# Designing a minibinder against a YhcH/YjgK/YiaL family protein

The binder covers a patch formed by helical segments, a loop and a strand of a bacterial YhcH/YjgK/YiaL family protein. Hydrophobic side chains lie there among charged ones.

Target sequence: MITDKLENAELYYSVNPHLSKGFRFLKINDISHLDAGKYEIDGDNVFAFVQEYNTKPAEQGVWEAHHKYIDIQYVHSGEEYLAYTHIENLRIIKEYDPEKEFYNLEGEGDKVHLKSGYFSVLFPQDGHIPQLNFKESVPVKKVVVKVAVE

The starting binder has 63 residues and four helices: RRFTLEEAFLRFLRALGFGEEAIRPAAERFRRARERGRDEEALEEMAEAFTPEELREILEEAR

This is the structural model for those sequences.
Amino acid sequence: MITDKLENAELYYSVNPHLSKGFRFLKINDISHLDAGKYEIDGDNVFAFVQEYNTKPAEQGVWEAHHKYIDIQYVHSGEEYLAYTHIENLRIIKEYDPEKEFYNLEGEGDKVHLKSGYFSVLFPQDGHIPQLNFKESVPVKKVVVKVAVE
Amino acid sequence: RRFTLEEAFLRFLRALGFGEEAIRPAAERFRRARERGRDEEALEEMAEAFTPEELREILEEAR
């Protein structure tokens, strides 16, 4: 898992051949003017979801992981906790759904505080729970960029 | 051929392999800045996405 400020994204461009397109999309746009929905960036290799939601209590969160895509989860406005641990520390409780491109797990991990202007990069081995309250429920505008693993 | 600053910027995004659906909102952002009479400022707002060499290339295509 990677976490940093968007201004430092350039440090990570060489990690995967599609990752820089995801970060450049975040930098070239005024995200406050993007409507919620799906944006194709490079076909099935890179696409994004612009999301708007209120954060939720930790007890409502469920661990998830992915097989085919790296997530860039960029917090534009608001703040949240992201729970994180390696999937080896979790038990699978719901089988992989190829249509939704995720599966669910159970266990414990650490929390990362993501403020406005911060991102996380989540690889297939990164079990995570997004959208959690830092202190109280707050509105969040987030962009989730899906980047093909190769 | 000579390009406007907006045309040079959008051509560069296409050369990087961006699809038109991803380019459209960036073009709208650039156009909004232009309406304020600030073409170079519009490019500066987006400059964090580019290296200094890439920015020079965009500016050299614009006249």

All structures and effects on binding come from computer prediction, not from measurement. Each mutant is compared with the parent sequence, the best design up to that point.

## The target's helical face and its surroundings

What does L16D/R32H do? It is predicted to be tolerated, with no gain, and the parent sequence stays. In helix 1, Asp16 trades leucine's packing against target Arg24 for a salt bridge, and adds a backbone hydrogen bond with target Lys21. In helix 2, His32 loses arginine's contact with target His33. Gains and losses may cancel.

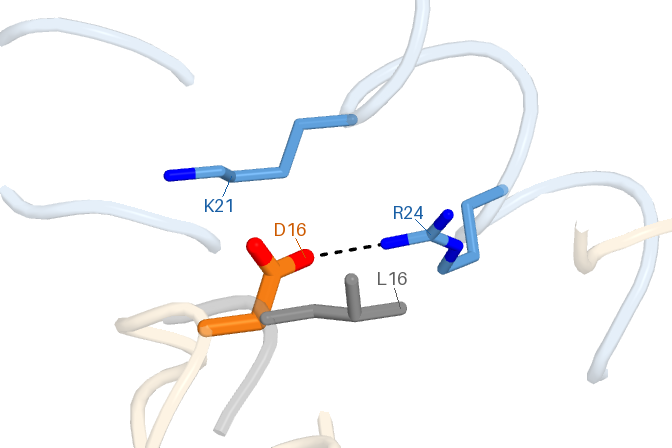
L16D beside target Lys21 and Arg24, with the old side chain gray, the new one orange and target residues blue. The close-ups each come from a single predicted structure, whose polar contacts are dashed; the description keeps to bonds found in a majority of the models.

How does A49R fare in helix 3? It is predicted to be severely damaging and is dropped. Ala49 nestles against target Lys27 and Ile28 and makes a backbone hydrogen bond with target Arg24. With arginine, no reliable binding arrangement emerges. A long, positive side chain probably fits poorly in this close, already positive spot.

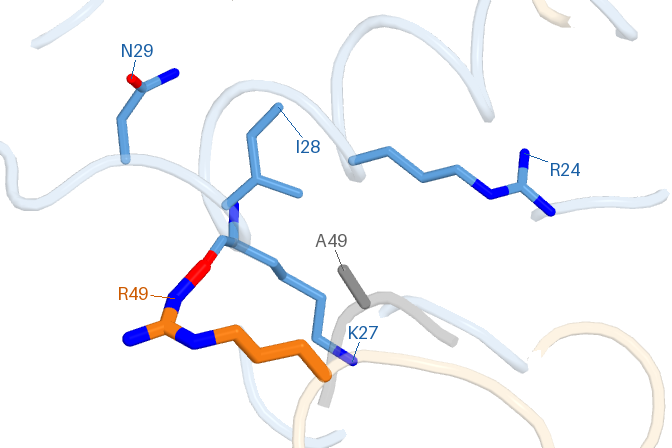
A49R with target Arg24, Lys27, Ile28 and Asn29.

What about E41R, in the same helix? This charge reversal is predicted to be advantageous and enters the parent sequence. Neither side chain touches the target steadily, so contacts do not explain the gain.

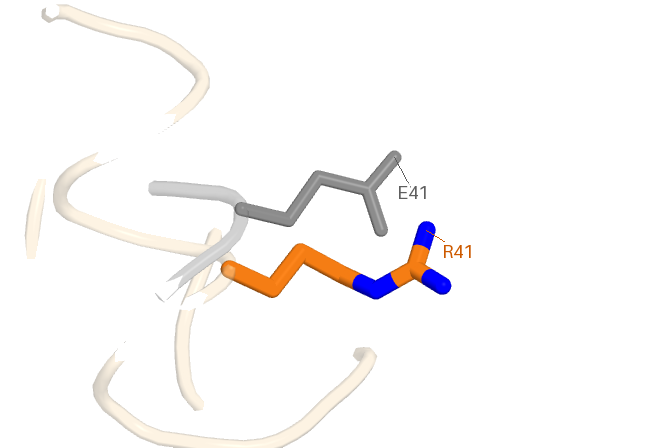
E41R, with no target residue near enough to show.

## Helix 2 and the neighboring binder segments

What follows from P25L/E48P? The pair is predicted to be advantageous, and both changes are kept. Pro25 rests on target Asn29 and Leu34, whereas Leu25 reaches target Phe25, Leu34 and Tyr39, a cluster suited to a hydrophobic side chain. Pro48 makes a backbone hydrogen bond with target Lys27, which Glu48 only grazes in the parent sequence. This mutant alone cannot divide the credit.

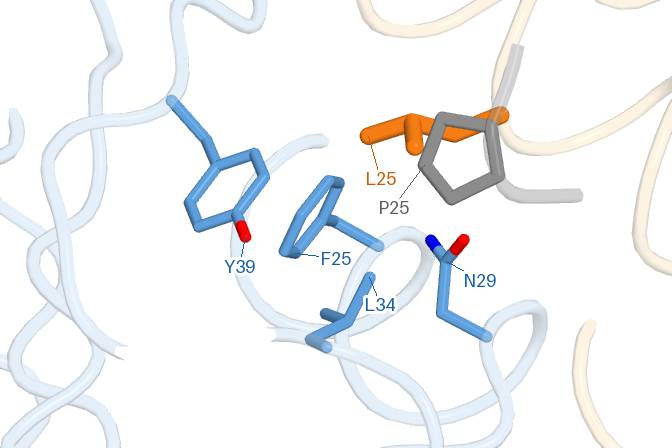
P25L with target Phe25, Asn29, Leu34 and Tyr39.

How does A22G/P48A compare? It is predicted to be damaging and is discarded. Binder residue 22 only brushes target Glu40 and Ile41 either way, and Ala48 keeps the bond to target Lys27. However, binder Glu21 loses its hold on target Tyr39 and the Glu40 backbone, and binder Phe18 leaves target Ile28. Added backbone flexibility may be responsible.

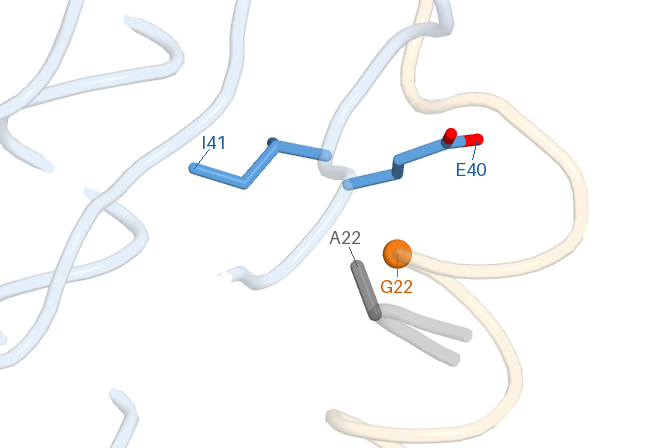
A22G beside target Glu40 and Ile41.

What happens with P48E alone? The reversion is predicted to be damaging, so Pro48 stays and probably contributed to the earlier gain. Both residues make the backbone bond with target Lys27 here. Proline's advantage may instead lie in constraining the binder's local shape.

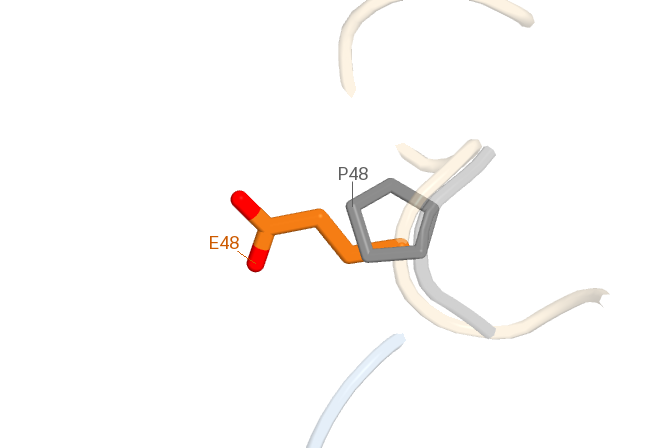
P48E, with no target residue within drawing range.

What is the effect of E21A/F30L in helix 2? The changes are predicted to be tolerated but are not adopted. Ala21 gives up glutamate's packing on target Tyr39 and its bond to the target Glu40 backbone, while binder residue 30 has no steady contact either way. New packing by binder Ala22 on target Ile41 and binder Met46 on target Ile28 may compensate.

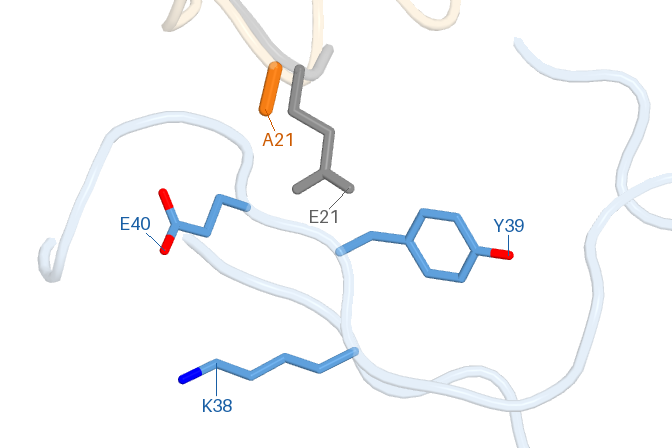
E21A with target Lys38, Tyr39 and Glu40.

And G17H/R29K? This mutant is predicted to be damaging and is set aside. Loop residue His17, like glycine, only skims the target. Lys29 gains a salt bridge with target Asp30 and a bond to the target Ile28 backbone, but binder Phe18 loses target Ile28 and binder Arg32 loses target His33. The lost packing may outweigh the new bonds, though neither change is isolated.

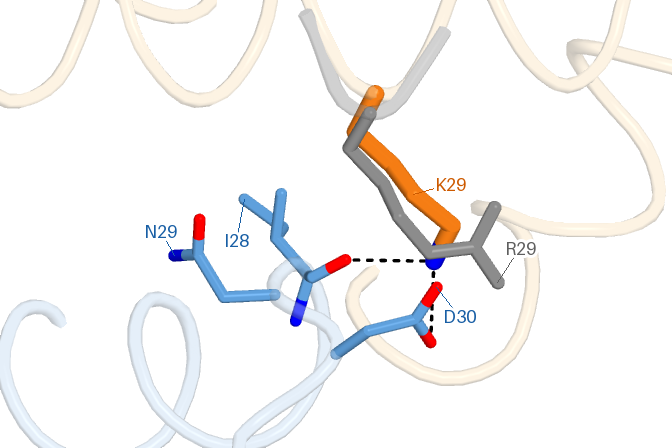
R29K beside target Ile28, Asn29 and Asp30.

## Helix 1 and the contacts along the target's strand

What does F9V/A15R bring to helix 1? It is predicted to be advantageous and becomes the parent sequence. Phe9 grazes target Ile28, but neither new residue makes steady contact. Binder Met46 replaces Phe50 against target Ile28, hinting at an indirect adjustment in packing.

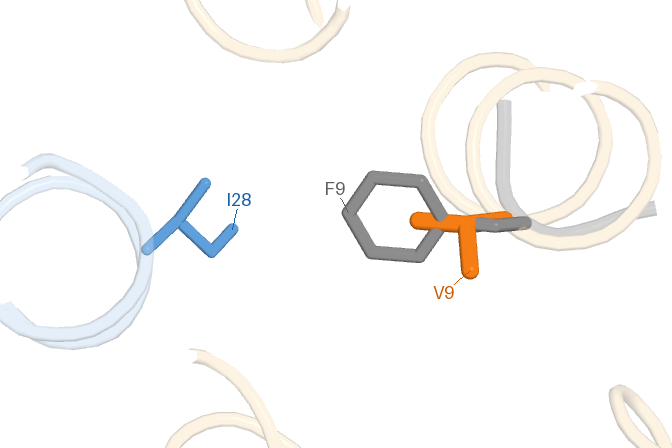
F9V near target Ile28.

How does E21P fare? It is predicted to be tolerated, leaving the parent sequence unchanged. Pro21 leans on target Glu40 in place of glutamate's backbone bond there and its packing on target Tyr39. As with alanine, these glutamate contacts appear dispensable.

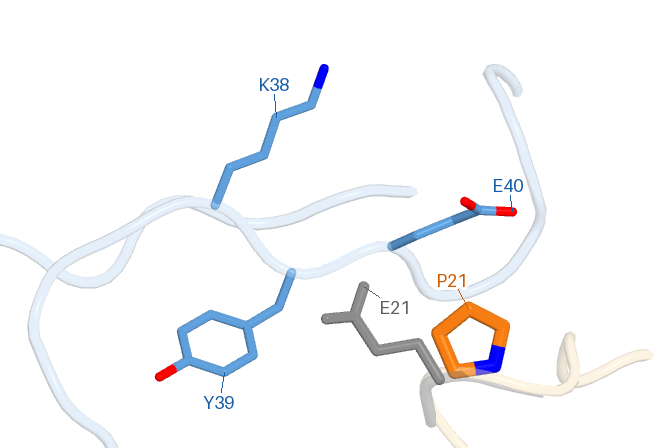
E21P with target Lys38, Tyr39 and Glu40.

What comes of L25Y/M46L? The prediction is a strongly damaging effect, and the mutant is rejected. Tyr25 retains target Tyr39 but loses target Phe25 and Leu34, while Leu46 packs on target Ile28 as methionine does. A poor fit of the larger, more polar ring is the likelier cause, although it is not tested alone.

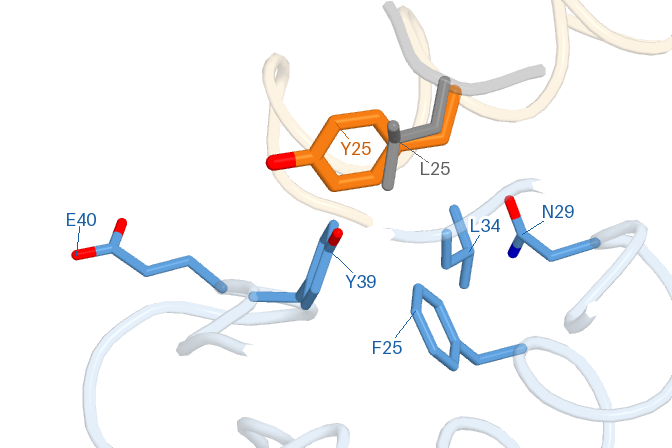
L25Y among target Phe25, Asn29, Leu34, Tyr39 and Glu40.

## The binder's first loop and the surrounding helices

What does F18V/A22H do? It is predicted to be very damaging and is not kept. From the loop, Phe18 spans target Lys21, Arg24, Phe25, Ile28 and Ile41, whereas Val18 scarcely reaches Ile41. His22 gains packing on target Phe25. Losing the ring probably dominates, but histidine may contribute.

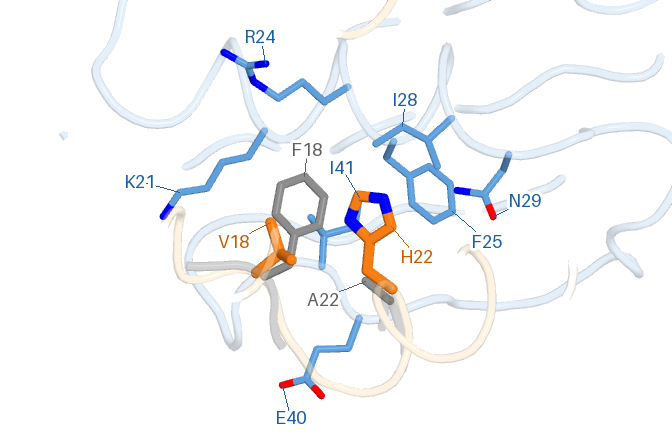
F18V/A22H with target residues including Lys21, Arg24, Phe25, Ile28 and Ile41.

What about F12M in helix 1? It is predicted to be advantageous and is carried forward. Neither residue contacts the target steadily. Binder Ala22 gains target Phe25 while binder Leu13 leaves target Ile28, so the benefit may come from repacking within the binder.

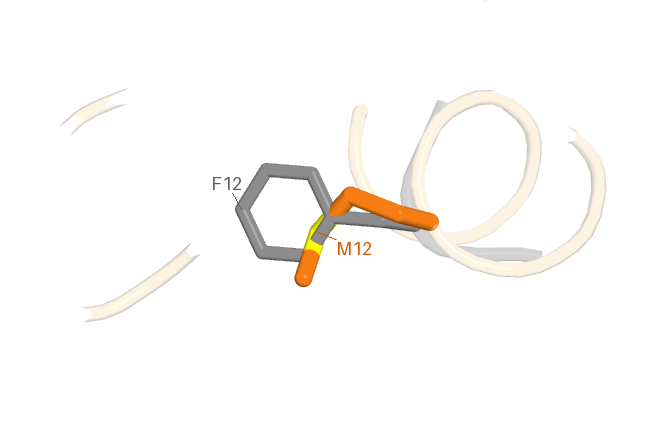
F12M, with no target residue close enough to appear.

How does A49G/E61D compare? It is predicted to be damaging, and the parent sequence stands. Gly49 loses alanine's backbone bond with target Arg24 and its packing on target Lys27 and Ile28. Binder residue 61, in helix 4, makes no steady contact either way, which points to the missing methyl group as the likelier cause.

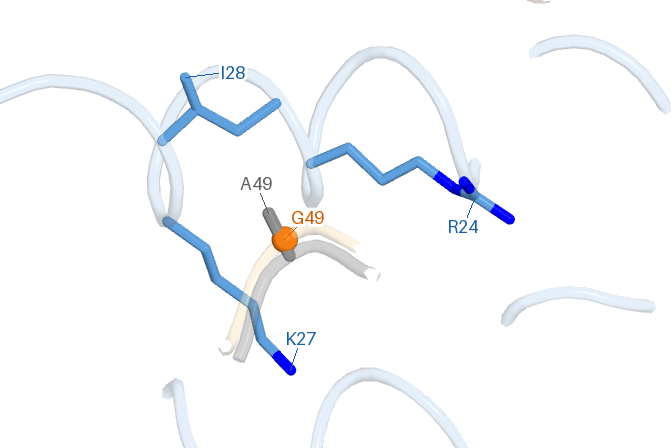
A49G with target Arg24, Lys27 and Ile28.

What is the effect of I23V/R63Q? It is predicted to be tolerated, without earning a place in the parent sequence. Neither position, in helix 2 or at the binder's tail, touches the target steadily before or after.

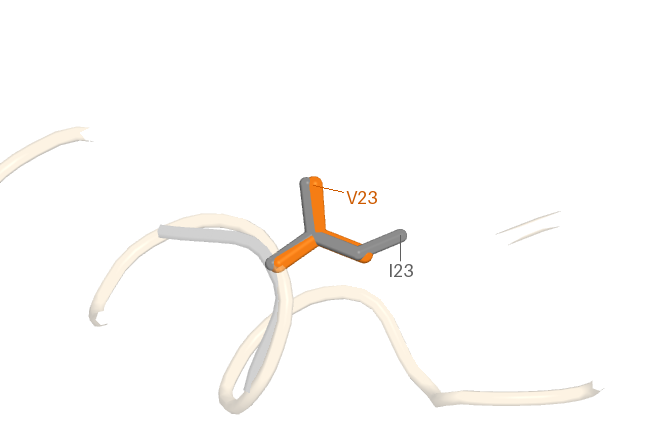
I23V, with no target residue in drawing range.

And I23V/R31E? This helix 2 pair is also predicted to be tolerated and is not retained. Neither site has a steady target contact, which may explain why even a charge reversal matters little.

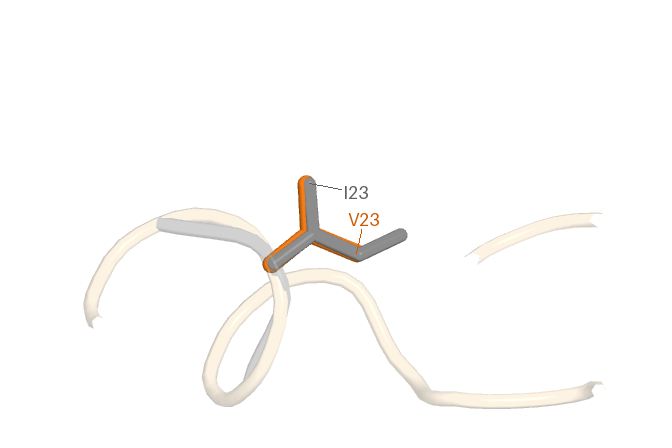
I23V, shown without target residues because none is near enough.

What happens with F18L? It is predicted to be damaging, so Phe18 remains. Leucine holds on to target Lys21 but loses target Arg24, Ile28 and Ile41. This isolated change suggests that the site needs the ring's breadth as well as its hydrophobicity.

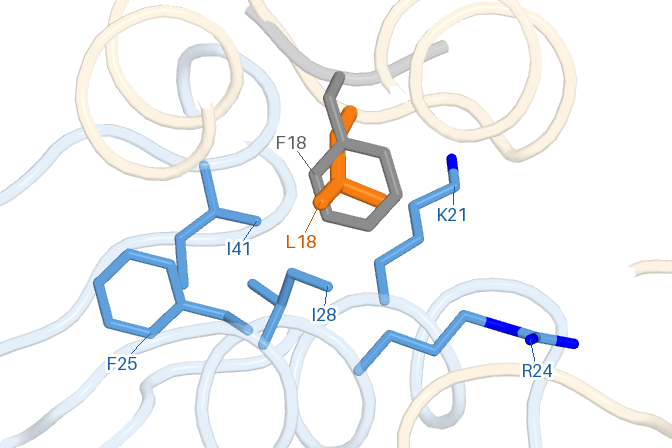
F18L with target Lys21, Arg24, Phe25, Ile28 and Ile41.

How does R29V fare in helix 2? It is predicted to be tolerated and is not adopted. Valine gives up arginine's bond to the target Ile28 backbone and its packing on target Asp30, so these contacts seem optional.

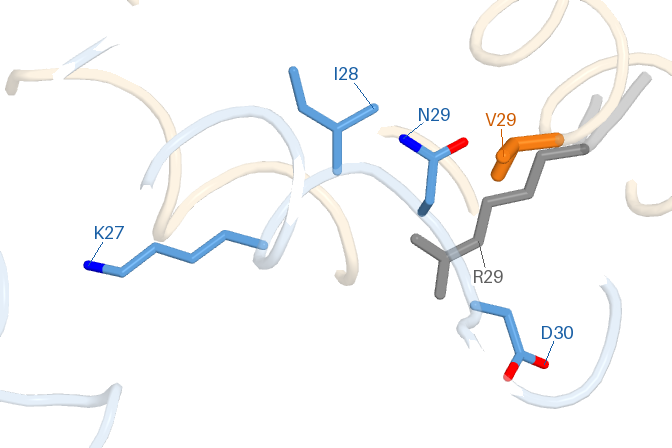
R29V beside target Lys27, Ile28, Asn29 and Asp30.

## What the target asks of a binder

The best design carries F9V/F12M/A15R/P25L/E41R/E48P and is predicted to bind far better than the start: RRFTLEEAVLRMLRRLGFGEEAIRLAAERFRRARERGRDERALEEMAPAFTPEELREILEEAR

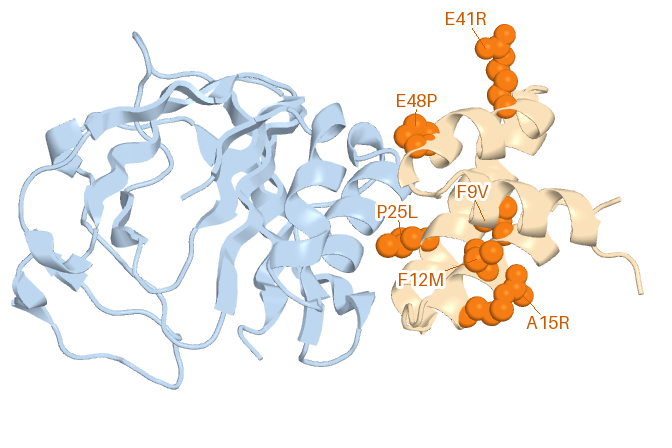
The final complex, with the target pale blue, the binder pale orange and side chains that differ from the start as orange spheres.

The predictions favor a close hydrophobic fit. Binder position 18 prefers a broad aromatic ring spanning target Lys21, Arg24, Ile28 and Ile41. Position 25 appears to suit leucine against target Phe25, Leu34 and Tyr39, and position 49 suits a small alanine against target Lys27 and Ile28, with proline preceding it.

The final model also has binder Met46 on target Ile28, binder Gly19 bonded backbone to backbone with target Ile41, and binder Glu54 paired with target Arg24, though the need for these contacts is not tested directly. Binder positions 21 and 29 are more forgiving, and changes without direct contacts, such as Met12 and Arg41, can still help.

The predictions argue against shrinking binder Phe18, placing arginine at 49 or returning 48 to glutamate. Less certainly, because they come with other changes, tyrosine at 25 and glycine at 22 or 49 are also best avoided.